Substitutions in a minibinder against a DUF3090 domain-containing protein

The target was a DUF3090 domain-containing protein from Actinomycetota: MIDVELPEPHHVTVGTVGEPGNRTFFVQAQDEDALVTLVLEKQQVGGIGDLLAQLLARVDDRPATDWDRAAMALRDPVEPRWRVGELGVGIDDEGVRFVLEFTELLLVDDEADLDELPEPREVRVWCNQDQARRLAAHADELVGQGRPRCQLCGRPMAADGSHVCPSTNGHGRLTR

The starting minibinder had this sequence: QETVDFDFRIISVKSDDGYYYFILTYYYYYKNDGGNPIIFLYFAAAYTKKQAEKLKKRLIKRAKRKLLQ

Folding the sequences together gives this model.
């Protein structure tokens, strides 16, 4: 169920609040009518960066643009609507606009019936290439501190040495 | 086209909010109405391994439905 869709946001970013060891991460988008904030994990922030970089490589080989950290700051109030479980990134027919899709995390008790779970809420955010490029770079900076970098794509590795690498197209087998 | 193989992995990660299990996947989706492809890459998260296993089954089921559209 679509909770909010932002077709032309003025602001799309990720950010963090809190102290080292107790930081909370957020994704945020804003247009004229709404400010949407969702809470997510650091690895999901890295995933946004990795997915955007993969799609950007398909349409534009320019290096990441410089960005103004103040322009990418979270906007007040930082009040998340819900926690992100699933995220997806798509690109439109012309390769001009990117879509970010966030799906609510539904927590499942060990005894819960998976078929009786409610339909998760969804947020959809559209952004242009410049916004996507800045968001990818900002996400990478937020999660990249103190971690080794993947030699194939340059993105930070997870603490266990893994990551979703855009250069490898994933490792799952797809049939059409 | 009935067959879809998904390589979902469950890993454990220490998060800022506690202990966490991630379901990592790469999922490629075409629209068949003559439009350009839409690429979805999925991350999903759960707080326990049991929840992650249940969520993985749900994600496979949802992904199959999306491909049938």
């Amino acid at each position: 169920m679509i909770d909010v869709e932002l077709p032309e946001p003025h602001h799309v970013t990720v950010g963090t609040v809190g102290e080292p060891g107790n930081r909370t991460f957020f994704v945020q988008a804003q247009d004229e009518d709404a400010l949407v904030t969702l809470v997510l994990e650091k690895q999901q922030v890295g995933g946004i960066g990795d997915l955007l970089a993969q799609l950007l490589a398909r349409v534009d080989d320019r290096p990441a643009t410089d960005w103004d950290r103040a322009a990418m700051a979270l906007r007040d109030p930082v009040e998340p609507r819900w926690r992100v479980g699933e995220l997806g990134v798509g690109i439109d027919d012309e390769g001009v606009r990117f879509v970010l899709e966030f799906t609510e995390l539904l927590l499942v008790d060990d005894e819960a019936d998976l078929d009786e779970l409610p339909e998760p809420r969804e947020v959809r955010v559209w952004c242009n290439q410049d916004q996507a490029r800045r968001l990818a770079a900002h996400a990478d900076e937020l999660v990249g501190q103190g971690r080794p970098r993947c030699q194939l794509c340059g993105r930070p590795m997870a603490a266990d040495g893994s990551h979703v690498c855009p250069s490898t197209n994933g490792h799952g087998r797809l049939t059409r | 086209q009935e067959t879809v193989d998904f390589d979902f992995r469950i890993i454990s990660v220490k998060s800022d909010d506690g202990y966490y299990y991630f379901i990592l996947t790469y999922y490629y989706y075409y629209k068949n109405d003559g439009g350009n492809p839409i690429i979805f890459l999925y991350f999903a998260a759960a707080y326990t391994k049991k929840q992650a296993e249940k969520l993985k089954k749900r994600l496979i089921k949802r992904a199959k439905r999306k491909l049938l559209q």

All structures and effects on binding were computed, not measured.

Round 1 introduced p.Lys54Asn/p.Arg62Val, which was expected to reduce affinity. Both substitutions removed positive charge from the binder's helix. Neither the variant nor its parent, the starting design, could be placed reliably on the target, so contacts offered no explanation.

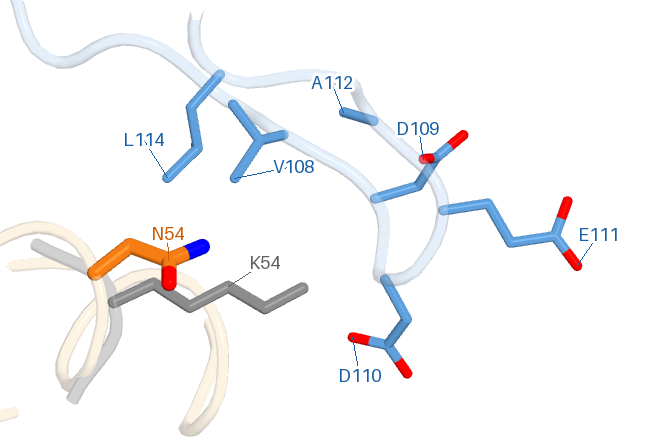
The binder's p.Lys54Asn is shown with target Val108 through Ala112 and Leu114, with the old side chain gray, the new one orange and target residues blue. These views use one predicted model apiece and draw its polar contacts as dashes; the description keeps to bonds found in a majority of the models.

In round 2, p.Leu41Asn/p.Tyr47His left predicted affinity about the same. It made a site on the binder's third strand polar and exchanged a ring in the following loop. The binding mode remained uncertain, and the parent was kept.

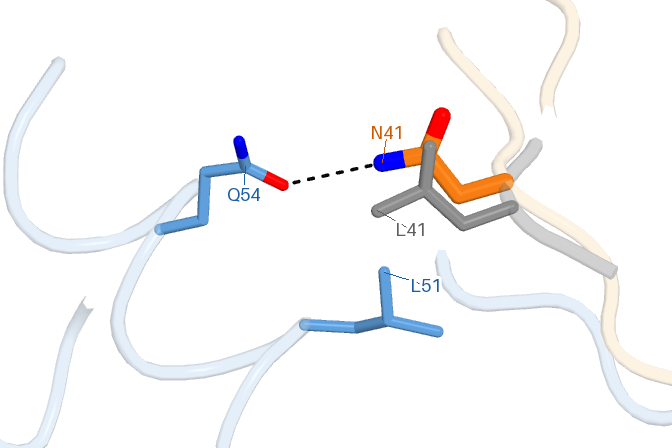
The binder's p.Leu41Asn appears with target Leu51 and Gln54.

Round 3 tried p.Asp7Glu/p.Pro37Gln, with no appreciable change in affinity expected. Lengthening an acidic side chain on the binder's first strand and replacing a loop proline still gave no dependable placement, and neither change was retained.

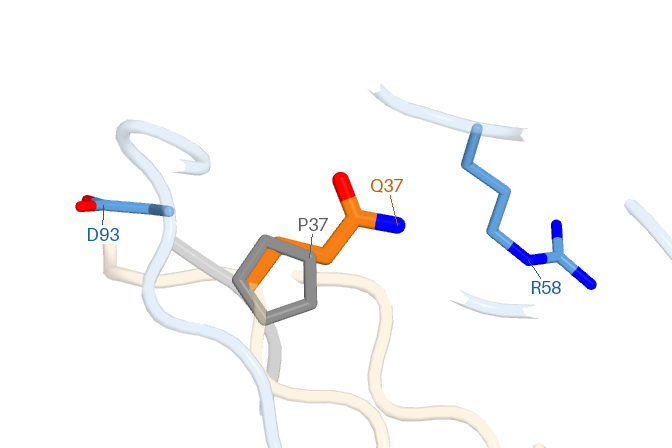
The binder's p.Pro37Gln appears with target Arg58 and Asp93.

Round 4 combined p.Leu41Ile/p.Ala44Leu/p.Tyr47Leu and was expected to reduce affinity. These aliphatic replacements lay in and just beyond the binder's third strand, but without a trustworthy complex the loss went unexplained.

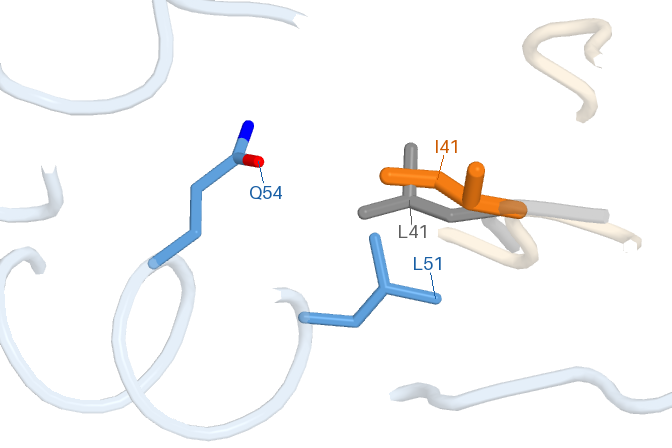
The binder's p.Leu41Ile is drawn with target Leu51 and Gln54.

In round 5, p.Phe40Met/p.Arg58Phe was expected to enhance affinity, and the variant became the parent. A well-defined complex emerged. On the binder's third strand, Met40 lay across target Gly88, Val89, Gly90, Val99 and Glu101, while on its helix Phe58 met target Leu114. Flexible methionine plausibly fitted the shallow surface over the glycines, and phenylalanine probably suited a leucine neighbour better than arginine did. Neither substitution was tested alone.

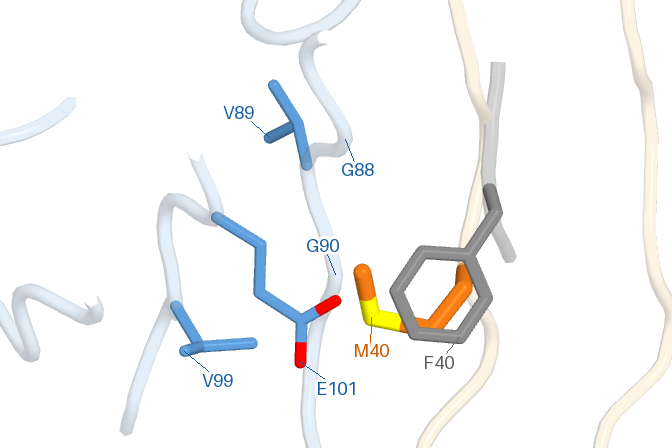
The binder's p.Phe40Met is shown with target Gly88, Val89, Gly90, Val99 and Glu101.

Round 6 made p.Ser15Asp/p.Asp16Pro, which was expected to reduce affinity. In the parent's loop, Ser15 only grazed target Gln43 and Asp16 had no consistent partner, yet the variant could no longer be placed with confidence. Proline may have restricted the loop unfavorably, though the contacts did not establish this.

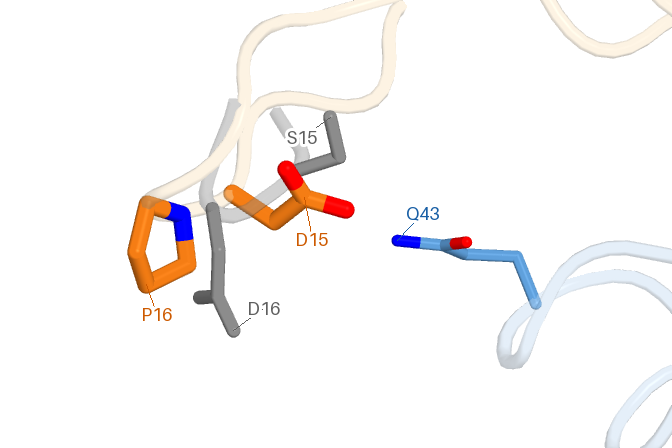
The p.Ser15Asp/p.Asp16Pro variant is laid onto the parent's pose, with target Gln43 drawn.

Round 7 brought p.Phe43Leu/p.Ala45Leu/p.Lys54Arg, which was expected to enhance affinity greatly and was carried forward. Binder Leu43 preserved the contacts with target Gln44, Gly47 and Leu87, including a backbone hydrogen bond to Leu87. Further along the strand, Leu45 kept alanine's contact with target Gln44 and backbone bond to Gly85, and also rested against Glu41 and Gly85. On the binder's helix, Arg54 still hydrogen-bonded to the backbone of target Asp110 and Ala112, but leaned on Leu114 instead of Leu107.

The binder also shifted, bringing its Asp16 into a salt bridge with target Lys42 and its Tyr19 into a hydrogen bond with target Glu41. Fuller packing at position 45 may have helped, but the gain belonged to the whole set.

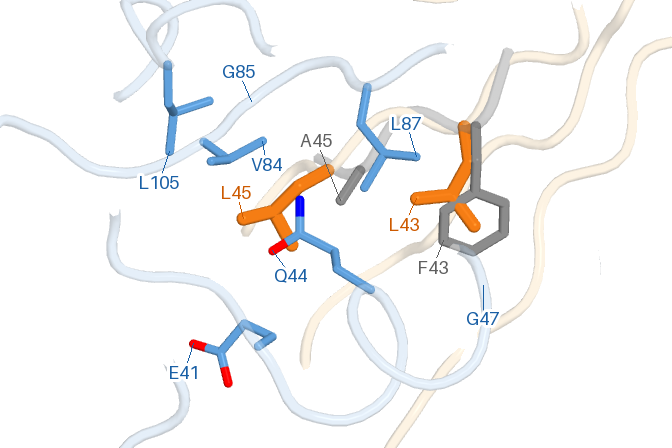
The binder's p.Phe43Leu/p.Ala45Leu is shown with target residues including Glu41, Gln44, Gly47, Gly85 and Leu87.

With p.Asn36Lys/p.Leu45Asp, round 8 was expected to reduce affinity sharply. Binder loop residue 36 traded a faint contact with target Asp93 for a salt bridge to Glu94. However, binder Asp45 lost leucine's packing and the backbone bond to target Gly85, and the binder moved. A carboxylate was probably unwelcome near target Glu41, at a cost the new salt bridge could not repay.

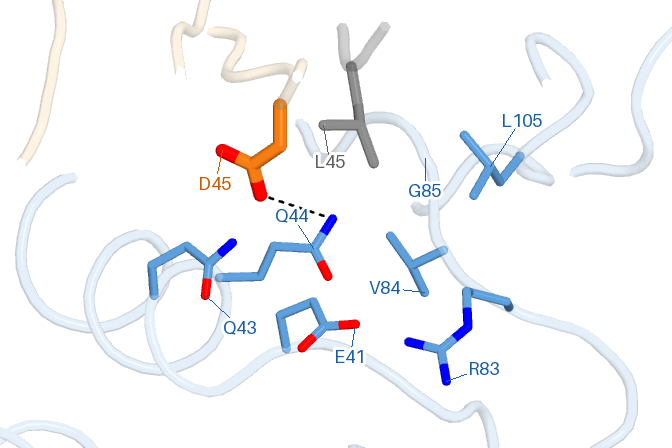
The binder's p.Leu45Asp appears with target residues including Glu41, Gln43, Gln44 and Gly85.

Round 9 tested p.Leu41Ile/p.Ala44Leu, which was expected to enhance affinity and gave the next parent. Binder Ile41 kept its backbone bond to target Val89 and contacts with Leu51 and Leu55, but left Gln54. Binder Leu44 touched target Glu86, as alanine had. The binder resettled, losing the Asp16 and Tyr19 interactions while its first three residues engaged target Arg173, Thr175 and Arg176.

Isoleucine's preference for strands may have steadied the pairing. Both substitutions had been part of the unfavorable set in round 4, suggesting that either p.Tyr47Leu or the earlier background had masked their value.

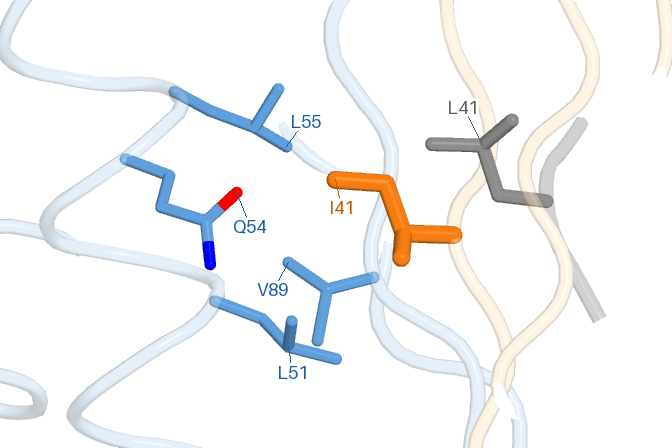
The binder's p.Leu41Ile is drawn with target Leu51, Gln54, Leu55 and Val89.

In round 10, p.Gln1Asp/p.Arg9Thr/p.Val13Gly was expected to reduce affinity substantially. Binder residue 1 lost its hold on target Thr175, and residue 9 exchanged packing against target Thr168 for a hydrogen bond to the Ser167 backbone. Binder position 13 made only glancing contacts either way, but glycine may have loosened the first strand.

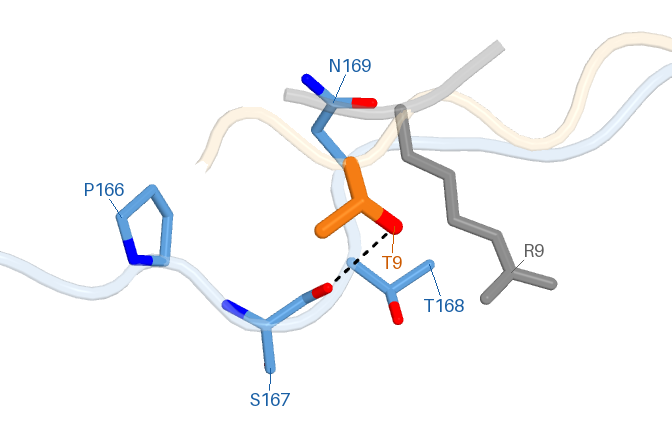
The binder's p.Arg9Thr is shown with target Pro166 through Asn169.

For p.Gln51Arg/p.Ala63Leu in round 11, a large reduction in affinity was expected. On the binder's helix, Arg51 moved a hydrogen bond from the backbone of target Val108 to that of Leu107 and added a salt bridge to Asp110. Binder position 63 stayed out of steady contact. The complex rearranged, and the binder's first three residues lost contacts, which may have outweighed the added charge pair.

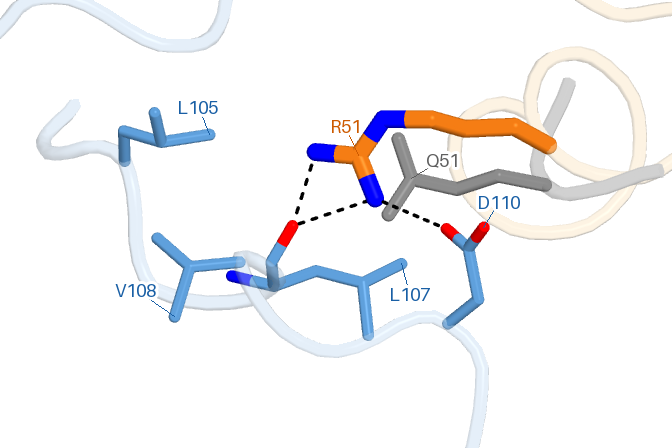
The binder's p.Gln51Arg appears with target Leu105, Leu107, Val108 and Asp110.

Round 12 tried p.Ile11Glu/p.Gln51Arg, which was expected to reduce affinity markedly. Binder Glu11 lost isoleucine's nonpolar contact with target Pro166. Binder Arg51 kept the bond to target Val108 and again paired with Asp110, but the binder again shifted and shed N-terminal contacts. The repetition cast suspicion on arginine here without isolating it.

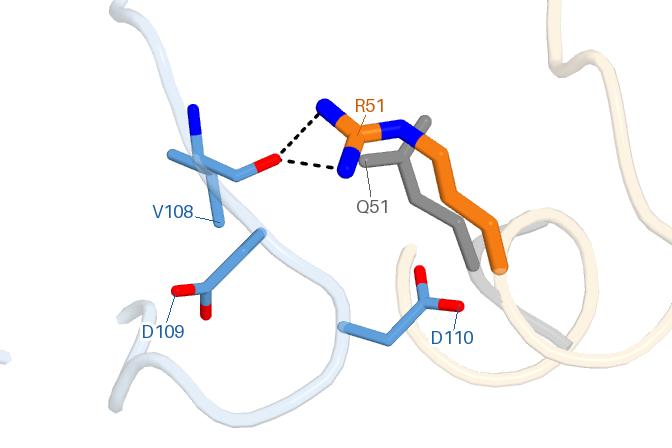
The binder's p.Gln51Arg is drawn with target Val108, Asp109 and Asp110.

Round 13, p.Asp7Asn/p.Lys14Arg/p.Arg54Ile, was expected to reduce affinity greatly. On the binder's first strand, residue 7 remained peripheral and Arg14 gained a contact with target Asp160. Binder Ile54 still touched target Leu114, but its side chain could not donate hydrogen bonds to the Asp110 and Ala112 backbone. That loss, along with N-terminal contacts broken as the binder moved, probably contributed.

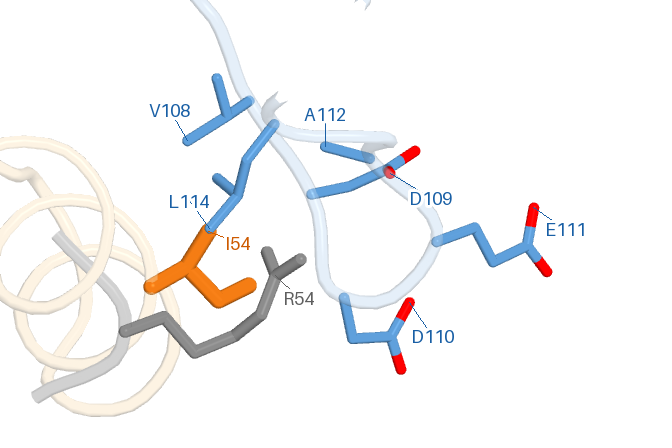
The binder's p.Arg54Ile is shown with target Val108 through Ala112 and Leu114.

In round 14, p.Val4Thr/p.Leu67Lys brought a steep drop in expected affinity. Both binder residues had engaged target Leu174, Val4 through a backbone hydrogen bond and Leu67 through packing from the helix. Neither replacement held a contact, and the neighbouring N-terminal interactions disappeared too. The target leucine appeared to need nonpolar surroundings.

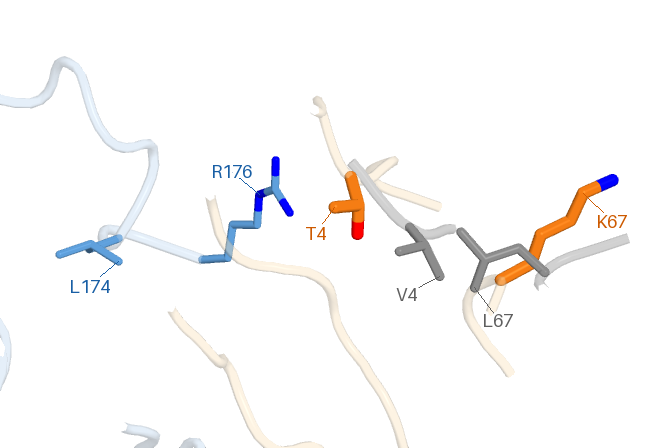
The binder's p.Val4Thr/p.Leu67Lys appears with target Leu174 and Arg176.

Round 15 introduced p.Tyr42Arg/p.Arg54Asp/p.Leu55Ile, which was expected to leave affinity essentially unchanged and was not adopted. Where binder Tyr42 had hydrogen-bonded to target Glu101, arginine formed salt bridges with Glu86 and Glu101 and a hydrogen bond to Thr103. Meanwhile, binder residues 54, 55 and 58 let go of target Leu114, and Asp54 lost arginine's hydrogen bonds. Gains on the strand may have offset losses on the helix, so Arg54 was not indispensable.

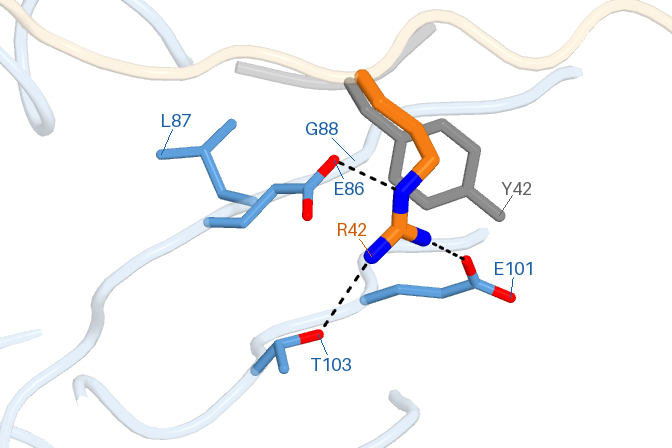
The binder's p.Tyr42Arg is drawn with target Glu86, Leu87, Gly88, Glu101 and Thr103.

In round 16, p.Val4Leu/p.Val13Ser/p.Phe58Leu was expected to reduce affinity considerably. Binder Leu4 lost the backbone bond to target Leu174, from which binder Phe6 and Leu67 also withdrew. Binder position 13 remained marginal, and Leu58 merely brushed target Leu114, whereas phenylalanine had covered it and Asp115. Hydrophobicity alone seemed insufficient without a matching shape.

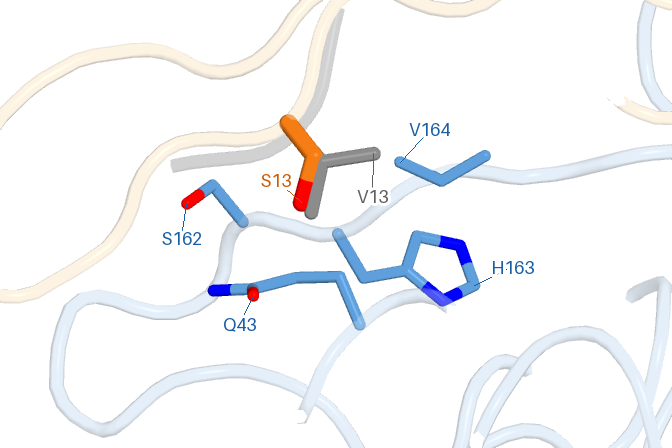
The binder's p.Val13Ser is shown with target Gln43, Ser162, His163 and Val164.

Round 17 made p.Phe8Leu/p.Phe22Leu, which was expected to reduce affinity strongly. Binder Leu8 retained its backbone bond to target Gly170 but no longer lay against that residue. On the binder's second strand, Leu22 reached target Gln43 but lost Gln44. The broad rings probably covered these surfaces better, and may also have supported the fold.

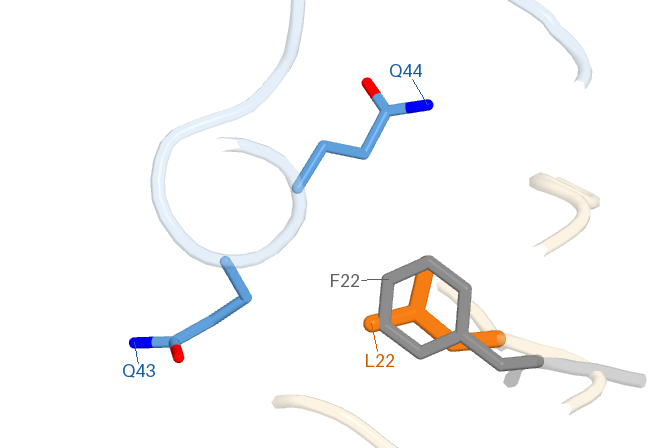
The binder's p.Phe22Leu appears with target Gln43 and Gln44.

The best design overall came from round 9 and carried p.Phe40Met/p.Leu41Ile/p.Phe43Leu/p.Ala44Leu/p.Ala45Leu/p.Lys54Arg/p.Arg58Phe. It had a confidently modelled interface and was expected to bind far more tightly than the start: QETVDFDFRIISVKSDDGYYYFILTYYYYYKNDGGNPIIMIYLLLAYTKKQAERLKKFLIKRAKRKLLQ

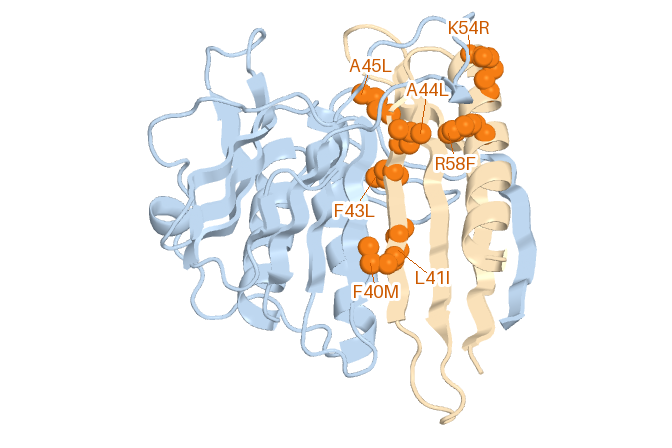
The final complex is shown with the target pale blue, the binder pale orange and side chains differing from the start as orange spheres.

Against this target, the predictions favored a binder strand paired by backbone hydrogen bonds with target Gly85, Leu87, Val89 and Ile91. It carried nonpolar side chains: Ile39, Ile41 and Leu43 toward the target's helix, Met40 and Leu44 on the opposite face, and Leu45 at the end. Binder position 42 suited a hydrogen-bond donor facing target Glu101.

They also favored a second pairing, between the binder's first strand and target Gly170 through Arg176, with valine at binder position 4, aromatic rings at 6 and 8, and Leu67 and Leu68 covering target Leu174. Binder Phe22 covered target Gln43 and Gln44. On the binder's helix, Gln51 and Arg54 offered hydrogen bonds to the backbone of the target's acidic loop, while Phe58 met target Leu114.

Although substitutions were only tested in groups, the predictions argued against charge at binder positions 11, 45 and 67, smaller side chains at 8, 22 and 58, glycine at 13, proline at 16, and salt bridges gained at the expense of strand pairing.